# Side-chain replacements in a minibinder against a 2'-5' RNA ligase

Target, a 2'-5' RNA ligase from Xanthomonadaceae: MSDFIAWLPDADTLDALEALCAALPGAFPAMPPLQVRRRAQLHMTLRYLAEGLPEDPARLYAALAAVAARTPRQALQLERVEIWPAAAVIVARPAPSPALDTLFADLEAVAVACGHAPEPRQPMPHVTLAYFPRGQHAQGLPEAPVVLPLPIDACLGSLSIARTAPGSYDNLHWWPLAEPPCPYSGPEA

Starting minibinder, 66 residues: NRVLTPTELKIKSAISQAKKIKDPAEKRKAADAIFKEMRREGLINVDLHDVDDADYLLDILENILN

Predicted starting complex, target first:
Amino acid sequence: MSDFIAWLPDADTLDALEALCAALPGAFPAMPPLQVRRRAQLHMTLRYLAEGLPEDPARLYAALAAVAARTPRQALQLERVEIWPAAAVIVARPAPSPALDTLFADLEAVAVACGHAPEPRQPMPHVTLAYFPRGQHAQGLPEAPVVLPLPIDACLGSLSIARTAPGSYDNLHWWPLAEPPCPYSGPEA
Amino acid sequence: NRVLTPTELKIKSAISQAKKIKDPAEKRKAADAIFKEMRREGLINVDLHDVDDADYLLDILENILN
Repeated sequence: MSDFIAWLPDADTLDALEALCAALPGAFPAMPPLQVRRRAQLHMTLRYLAEGLPEDPARLYAALAAVAARTPRQALQLERVEIWPAAAVIVARPAPSPALDTLFADLEAVAVACGHAPEPRQPMPHVTLAYFPRGQHAQGLPEAPVVLPLPIDACLGSLSIARTAPGSYDNLHWWPLAEPPCPYSGPEA
Repeated sequence: NRVLTPTELKIKSAISQAKKIKDPAEKRKAADAIFKEMRREGLINVDLHDVDDADYLLDILENILN
């Protein structure tokens, strides 16, 4: 059982991610059968909470509410797929974004202030799409994969605290991010 | 077959012992503890929260060490 701060995608983004997952076997035809993630499993972890939630999470929740209130909702473009061989995983990666980097740094600071050990590595934002079966290796991965349904243009519009459950996550609490305060960018639709 | 640090050798032993646990709830608890330790040691930068099967999680963790 694990607790983490996450982005849980909206229904339209989940539809696009499912289409991306469905395209993976055709993109890697020499690969053994992939363990494609189900809709309920698709997310991006923003900060792992190794120490779990405290019995009284009020301080953490207040700090997350404060981050959410000052963080404008932002575009999140999933632009590419990567294979990470050590974990035997295929992931979607977002386009580089200073706003996303700031959010990861803010959530790191909140977690440390609330008693979590600092993360020893820089974050590598991703959405896990599929796992390889253990003991199976693709015969030579194609250098240029078949066309995939990318990019996926999404909105990072909320933060959640999630807890692992069988085949899904319990969304224990969530906060909407702030509306952008910009009269010259035009109104949100 | 790289040379493992003393910490990595302890983790590899813990994975081997966790695979022998018969009670599914206790096996999952042990697998989660090993994952948390590997994360703290900087051995993992991937999200593995969505791996439901404890045996599969242990296999991935072992593969990361190898």

The site centres on target strands bearing F4, T45, Y48 and Y131, with target H43 and H126 in adjoining loops. The binder lays the loop between its second and third helices across this surface. Helix 2 meets target Y48 and E119, while helix 3 meets target A86, A87 and R134.

All structures and outcomes here are a structural model's predictions, plausible but unverified by experiment. Each round modifies the best design so far, called the parent. Residues belong to the binder unless identified as the target's.

## Round 1

D32→L, D50→Q, D59→E and N63→W alter four polar contacts. D32 and N63 hydrogen-bond to the backbone of target M1 and A86, respectively. Loop residue D50 bonds to target R37, Y131 and Y169, and D59 pairs with target R134.

The variant is far inferior by the score and has no reliable bound structure. Lost hydrogen bonds may contribute, but no single replacement can be blamed.

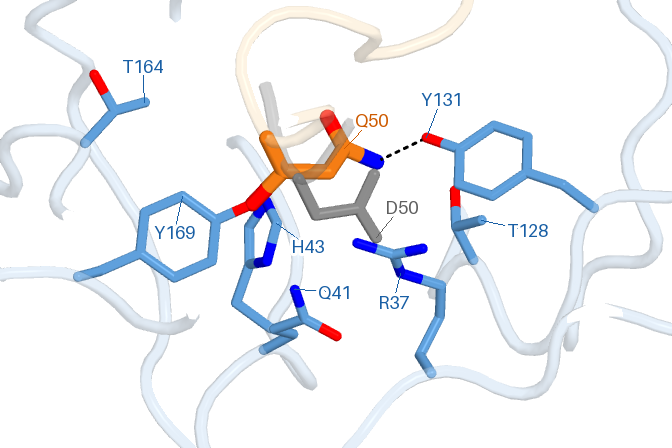
D50→Q, with the old side chain gray, the new one orange and target residues, including R37, Y131 and Y169, blue. Here and below, any dashes link polar atoms that lie close in one sampled model; a bond that most other predictions lack is treated as absent in the text.

## Round 2

This round combines R39→M, H49→S, D52→T and N63→F. R39 and D52 form salt bridges with target E119 and R38, H49 rests among target F4, Y48, T164 and Y169, and N63 bonds to target A86.

Predicted affinity is much lower, and the binder's placement becomes uncertain. Removing two charge pairs and a well-packed ring is a plausible cause.

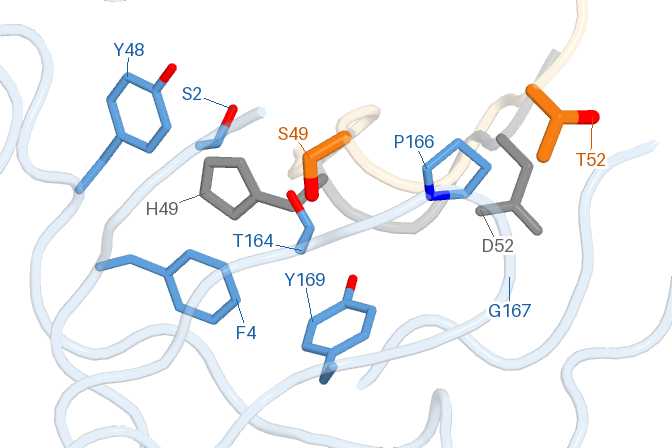
H49→S and D52→T, with target F4, Y48, T164 and Y169.

## Round 3

The replacements are R40→Y, I44→T and E62→F. R40 in helix 2 pairs with target E51, I44 only grazes target R121, and E62 has no lasting partner.

The set is predicted to be very harmful. No dependable complex emerges, and apart from the lost salt bridge the old contacts explain little.

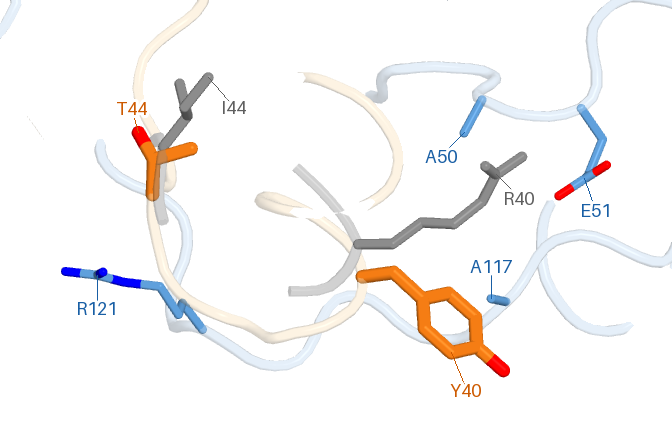
R40→Y and I44→T, with target E51 and R121.

## Round 4

D32→F and F35→L in helix 2 accompany D50→P. D32 bonds to target M1, F35 leans on target Y48, and D50 uses its backbone to bond to target R37 and Y169.

The variant underperforms badly in silico, with no settled binding mode. Proline removes both the carboxylate and the backbone NH, which could disrupt the loop's polar network.

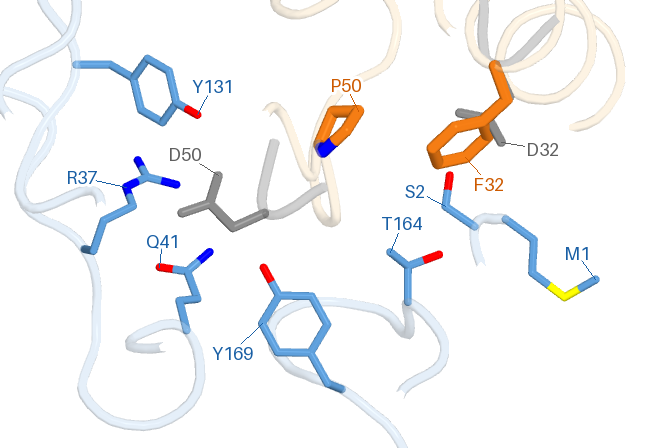
D50→P and D32→F laid onto the parent's pose, with target M1, R37, Y131 and Y169.

## Round 5

F35→Y, G42→Y, V46→F and E62→W each install an aromatic side chain. F35 touches target Y48, the G42 backbone bonds to target R121, V46 fits against target W84 and A87, and E62 makes no regular contact.

By the score, the result is greatly inferior. The model cannot place it reliably, perhaps because bulky rings crowd the loop.

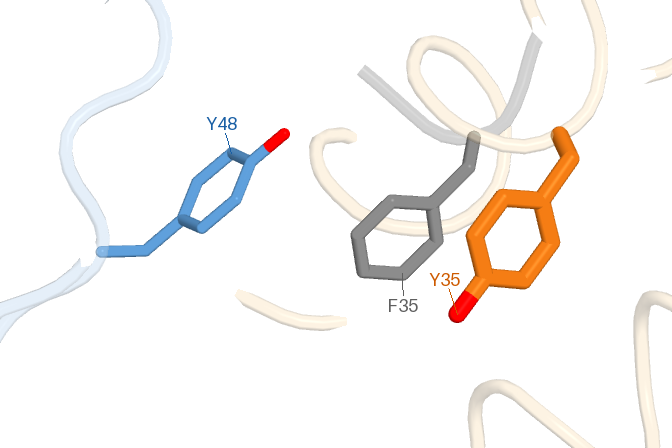
F35→Y superimposed on the parent's pose, beside target Y48.

## Round 6

R40→K, N45→L and Y56→D span the interface. R40 pairs with target E51 and N45 touches target M124. Y56 in helix 3 lies against target Q35, Y131 and R134 and bonds to the target F132 backbone.

Predicted affinity is lower. K40 merely brushes target P120, L45 shifts to target R121, and D56 hardly reaches target Q35. The N63 bond to target A86 also disappears. Aspartate is probably too short to substitute for a ring, though the lost salt bridge may matter too.

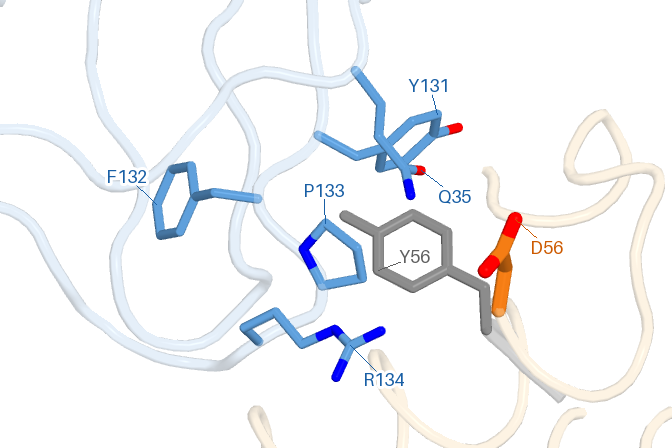
Y56→D, with target Q35, Y131, F132 and R134.

## Round 7

K19→A, away from the interface in helix 1, comes with V46→S and I64→M. V46 contacts target W84 and A87, and I64 covers target A86 and A87.

The combination is predicted to be strongly harmful and yields no trustworthy complex. Small, polar serine may fit the nonpolar patch less well than valine.

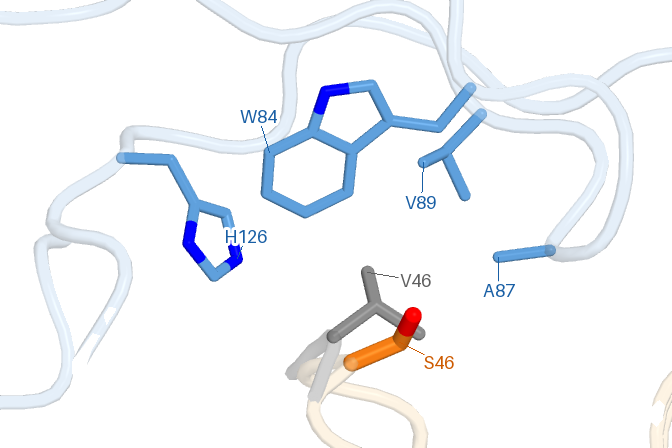
V46→S, with target W84, A87, V89 and H126.

## Round 8

K19→A recurs with R39→L, R40→P and I44→V. The arginines pair with target E119 and E51, whereas K19 and I44 make little or no contact.

This variant underperforms the parent in silico, and its position is unresolved. Neither salt bridge can survive, and proline may also distort helix 2.

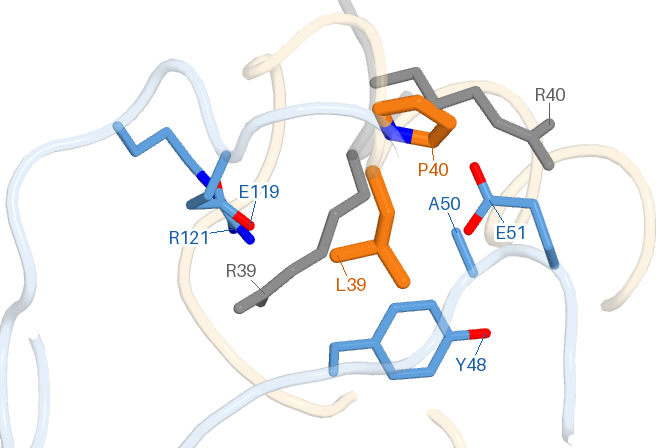
R39→L and R40→P, with target Y48, E51 and E119.

## Round 9

This round makes V3→I, H49→F, Y56→H and D59→E. V3 lies outside the interface, H49 sits among target F4, Y48, T164 and Y169, and both Y56 and D59 touch target R134.

Predicted affinity is higher, and the variant becomes the parent. F49 keeps those neighbours and adds target S2, suggesting that a nonpolar ring suits this aromatic pocket. H56 retains the bond to the target F132 backbone, E59 bonds to the target G135 backbone, and the salt bridge with target R134 passes from position 59 to D53. The individual contributions are not separable.

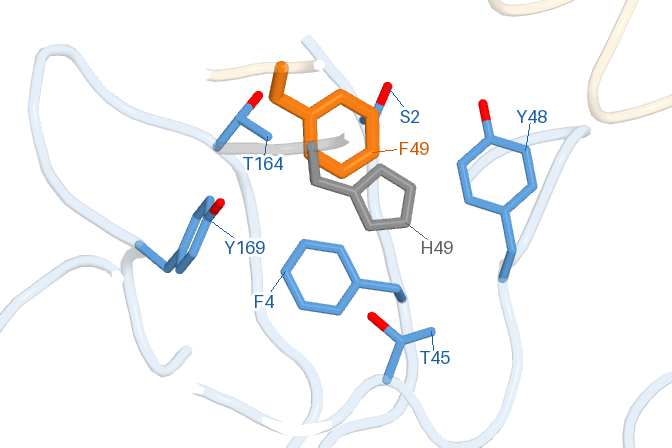
H49→F, with target S2, F4, Y48, T164 and Y169.

## Round 10

R40→A, D50→V and E59→N each remove a charge. R40 originally pairs with target E51. In this parent, D50 forms a salt bridge with target R37 and bonds to target Y169, while E59 engages target R134 and G135.

The variant is markedly inferior by the score and lacks a credible docked position. Valine cannot reproduce aspartate's polar contacts, which is one likely factor.

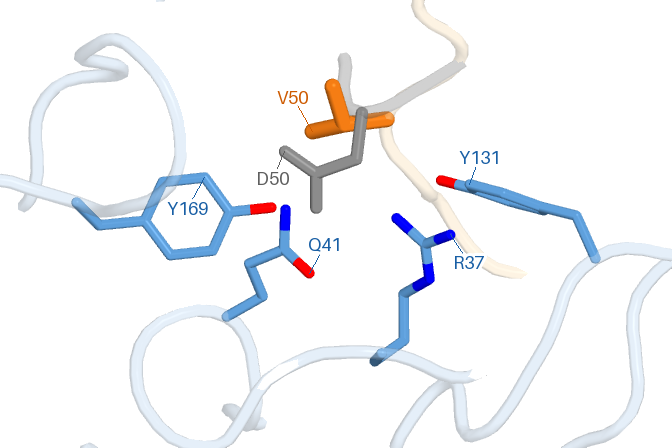
D50→V laid onto the parent's pose, with target R37, Q41, Y131 and Y169.

## Round 11

The replacements are T7→I, F35→Y and V51→A. Neither T7 nor F35 consistently touches the target in this parent, while loop residue V51 rests on target Y131.

The variant outperforms the parent in silico, and all three are carried forward. Y35 and K36 now lie against target Y48, A51 still touches target Y131, and N45 bonds to the target Q122 backbone. The smaller alanine may let the loop settle more comfortably. F35→Y also appears in round 5, so that loss probably owes more to its companions.

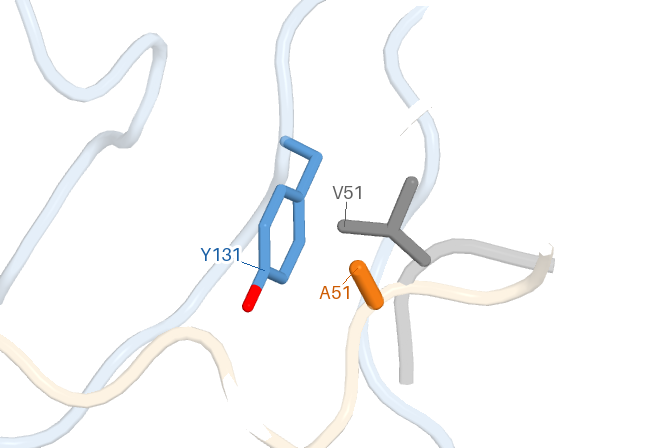
V51→A beside target Y131.

## Round 12

D47→Q, L48→Y, D55→Y and H56→Y all enlarge side chains. D47 hydrogen-bonds to target H43 and T45, L48 touches target Y131, D55 pairs with target R134, and H56 bonds to target Q35 and F132.

Predicted affinity is far lower, with no well-defined complex. The centre of the loop may have little room for extra bulk.

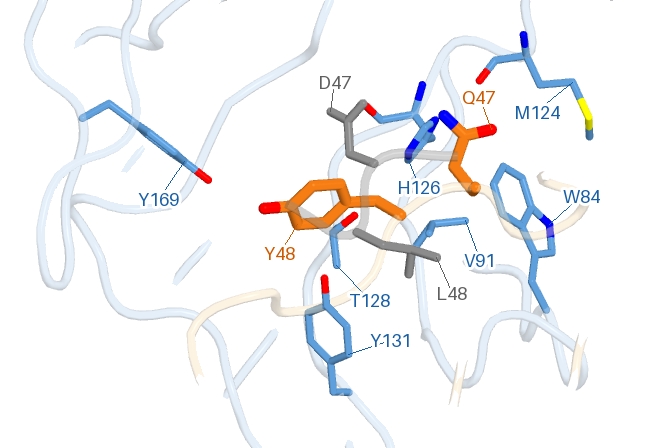
D47→Q and L48→Y superimposed on the parent's pose, with target W84, H126, T128 and Y131.

## Round 13

R39→W, F49→Q and I64→Y are tested together. R39 contacts target Y48 and E119, F49 fills the aromatic pocket, and I64 covers target A86 and A87.

The set is predicted to be harmful. Q49 keeps target S2, F4 and Y48 but loses target H43, T164 and Y169. W39 trades the salt bridge for a hydrogen bond, and Y64 keeps the same neighbours. An underfilled pocket and the missing charge pair are both reasonable explanations.

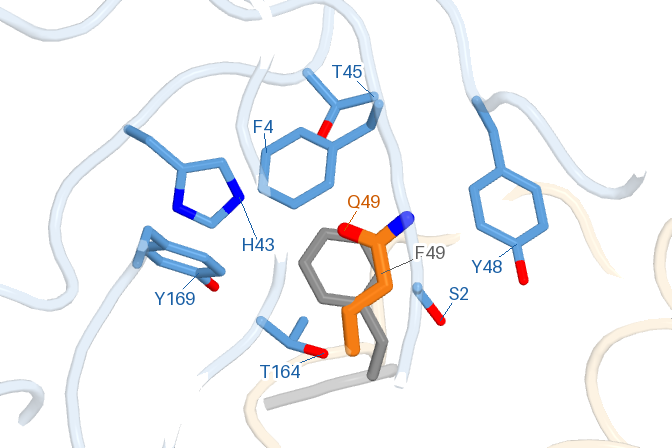
F49→Q, with target F4, H43, Y48, T164 and Y169.

## Round 14

This round introduces N1→G, K29→A, L43→Y and I44→V. N1 and K29 have no stable target partners, the L43 backbone bonds to target R121, and I44 skims that same arginine.

The variant is superior by the score and becomes the parent. Y43 and V44 repeat the old contacts, while E59 gains a salt bridge with target R134. Contacts at the replaced positions do not explain the gain.

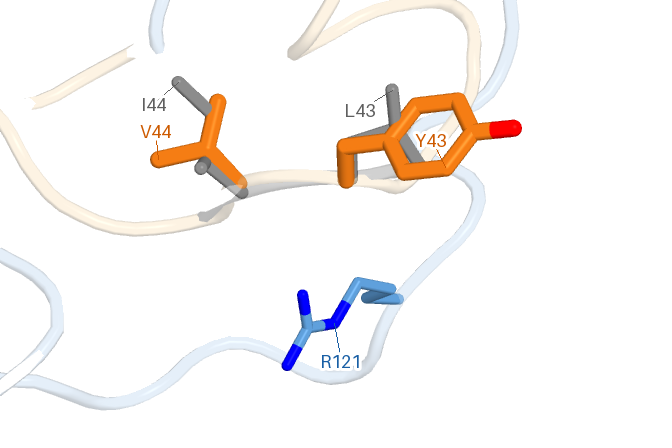
L43→Y and I44→V beside target R121.

## Round 15

N45→D, L48→F and D50→E in the loop accompany D55→P in helix 3. N45 engages target R121, Q122 and M124, L48 touches target Y131, D50 bonds to target R37 and Y131, and D55 meets target R134.

These replacements are predicted to be severely harmful, leaving the binding mode undetermined. Glutamate keeps the charge at position 50, so length may matter there, although a proline in the helix could equally be responsible.

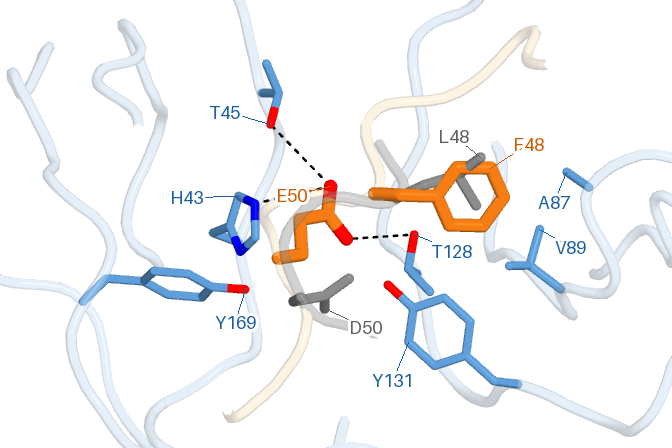
D50→E and L48→F, with target H43, T45, Y131 and Y169.

## Round 16

I3→V, F49→H, A51→V and H56→Y restore four starting residues. I3 is off the interface, F49 occupies the aromatic pocket, A51 bonds through its backbone to target Y131, and H56 bonds to target Q35 and F132.

In silico, the variant underperforms by a wide margin. V51 loses the bond to target Y131, Y56 loses that to target Q35, and D50 loses its salt bridge with target R37. H49 stays in the pocket and even bonds to target H43. The parent's residues therefore seem, as a group, to support a better fit around the loop.

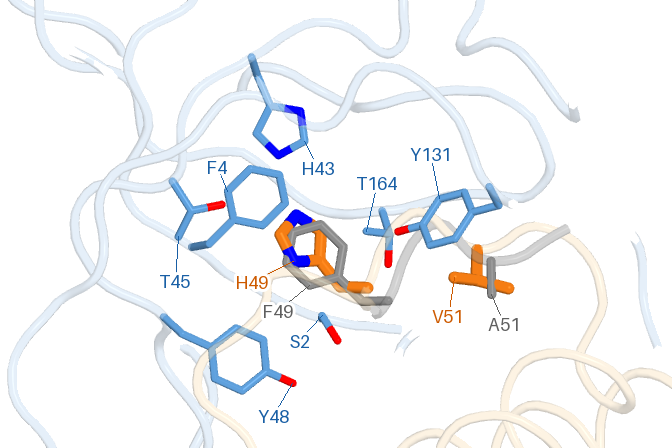
F49→H and A51→V, with target F4, H43, Y48 and Y131.

## Round 17

The replacements are Y43→F, L48→P and N63→H. Y43 bonds through its backbone to target R121, L48 rests on target Y131, and N63 bonds to the target A86 backbone.

Predicted affinity is sharply lower. P48 contacts target F4 and Y48 instead, F43 scarcely meets target R121, and H63 lies against target H137. D47 also loses its bond to target H43, and N45 its bond to target Q122, which suggests a rearranged loop.

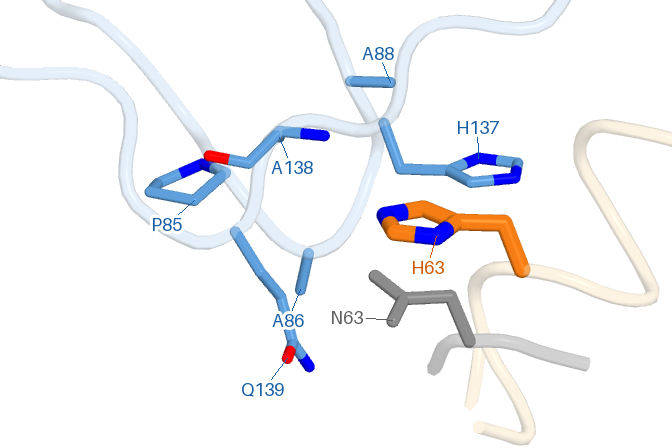
N63→H, with target P85, A86 and H137.

## Round 18

R39→M joins V46→I, D47→N and D50→Y. R39 pairs with target E119, V46 touches target W84 and H126, D47 bonds to target H43 and T45, and D50 engages target R37 and Y131.

The variant is far inferior by the score and cannot be positioned with confidence. Removing three interacting charges probably undermines the polar network.

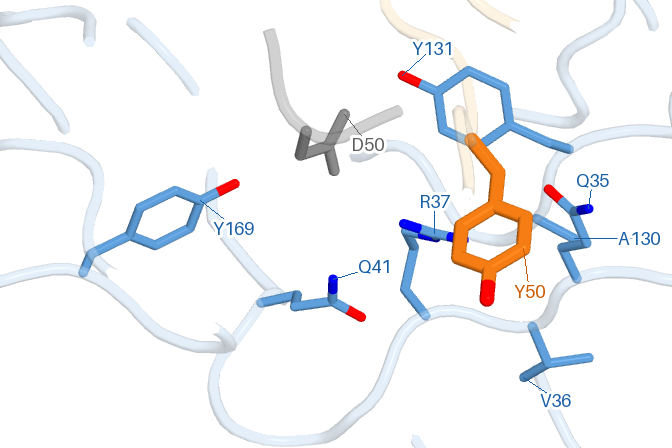
D50→Y laid onto the parent's pose, with target R37, Q41, Y131 and Y169.

## The final design

The best design is the one from round 14: GRILTPIELKIKSAISQAKKIKDPAEKRAAADAIYKEMRREGYVNVDLFDADDADHLLEILENILN

It is far superior to the start by the score, and its modelled interface is confident. It carries V3→I, H49→F, Y56→H and D59→E from round 9; T7→I, F35→Y and V51→A from round 11; and N1→G, K29→A, L43→Y and I44→V from round 14.

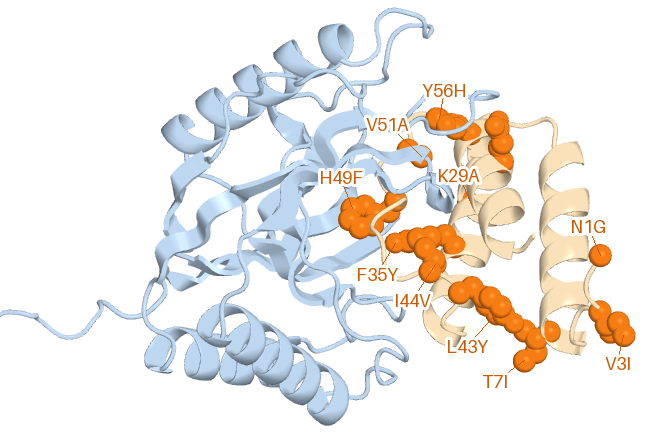
The final complex, with the target pale blue, the binder pale orange and side chains that differ from the start as orange spheres.

## What the predictions favor

Every round changes several residues, so preferences at single positions remain inferences. The predictions favor a central loop that mixes closely fitted nonpolar side chains with short acids. Phenylalanine at 49 fills the pocket of target F4, Y48 and Y169, valine at 46 meets target W84, and leucine at 48 and a small alanine at 51 lie against target Y131. Aspartate at 47 bonds to target H43 and T45, and aspartate at 50 to target R37 and Y131.

On the flanks, the favored design places Y35 against target Y48 and a positive R39 opposite target E119. Helix 3 offers a hydrogen-bonding ring, H56, to target Q35 and F132, an acid at 59 to target R134, and N63 to the target A86 backbone.

The predictions argue against replacing V46, D47, L48 or D50, since every variant that does so fares far worse, even with similar side chains. They also disfavor removing the ring at 49 or 56, replacing R39, R40 or N63, and introducing proline into the binding loop or its flanking helices.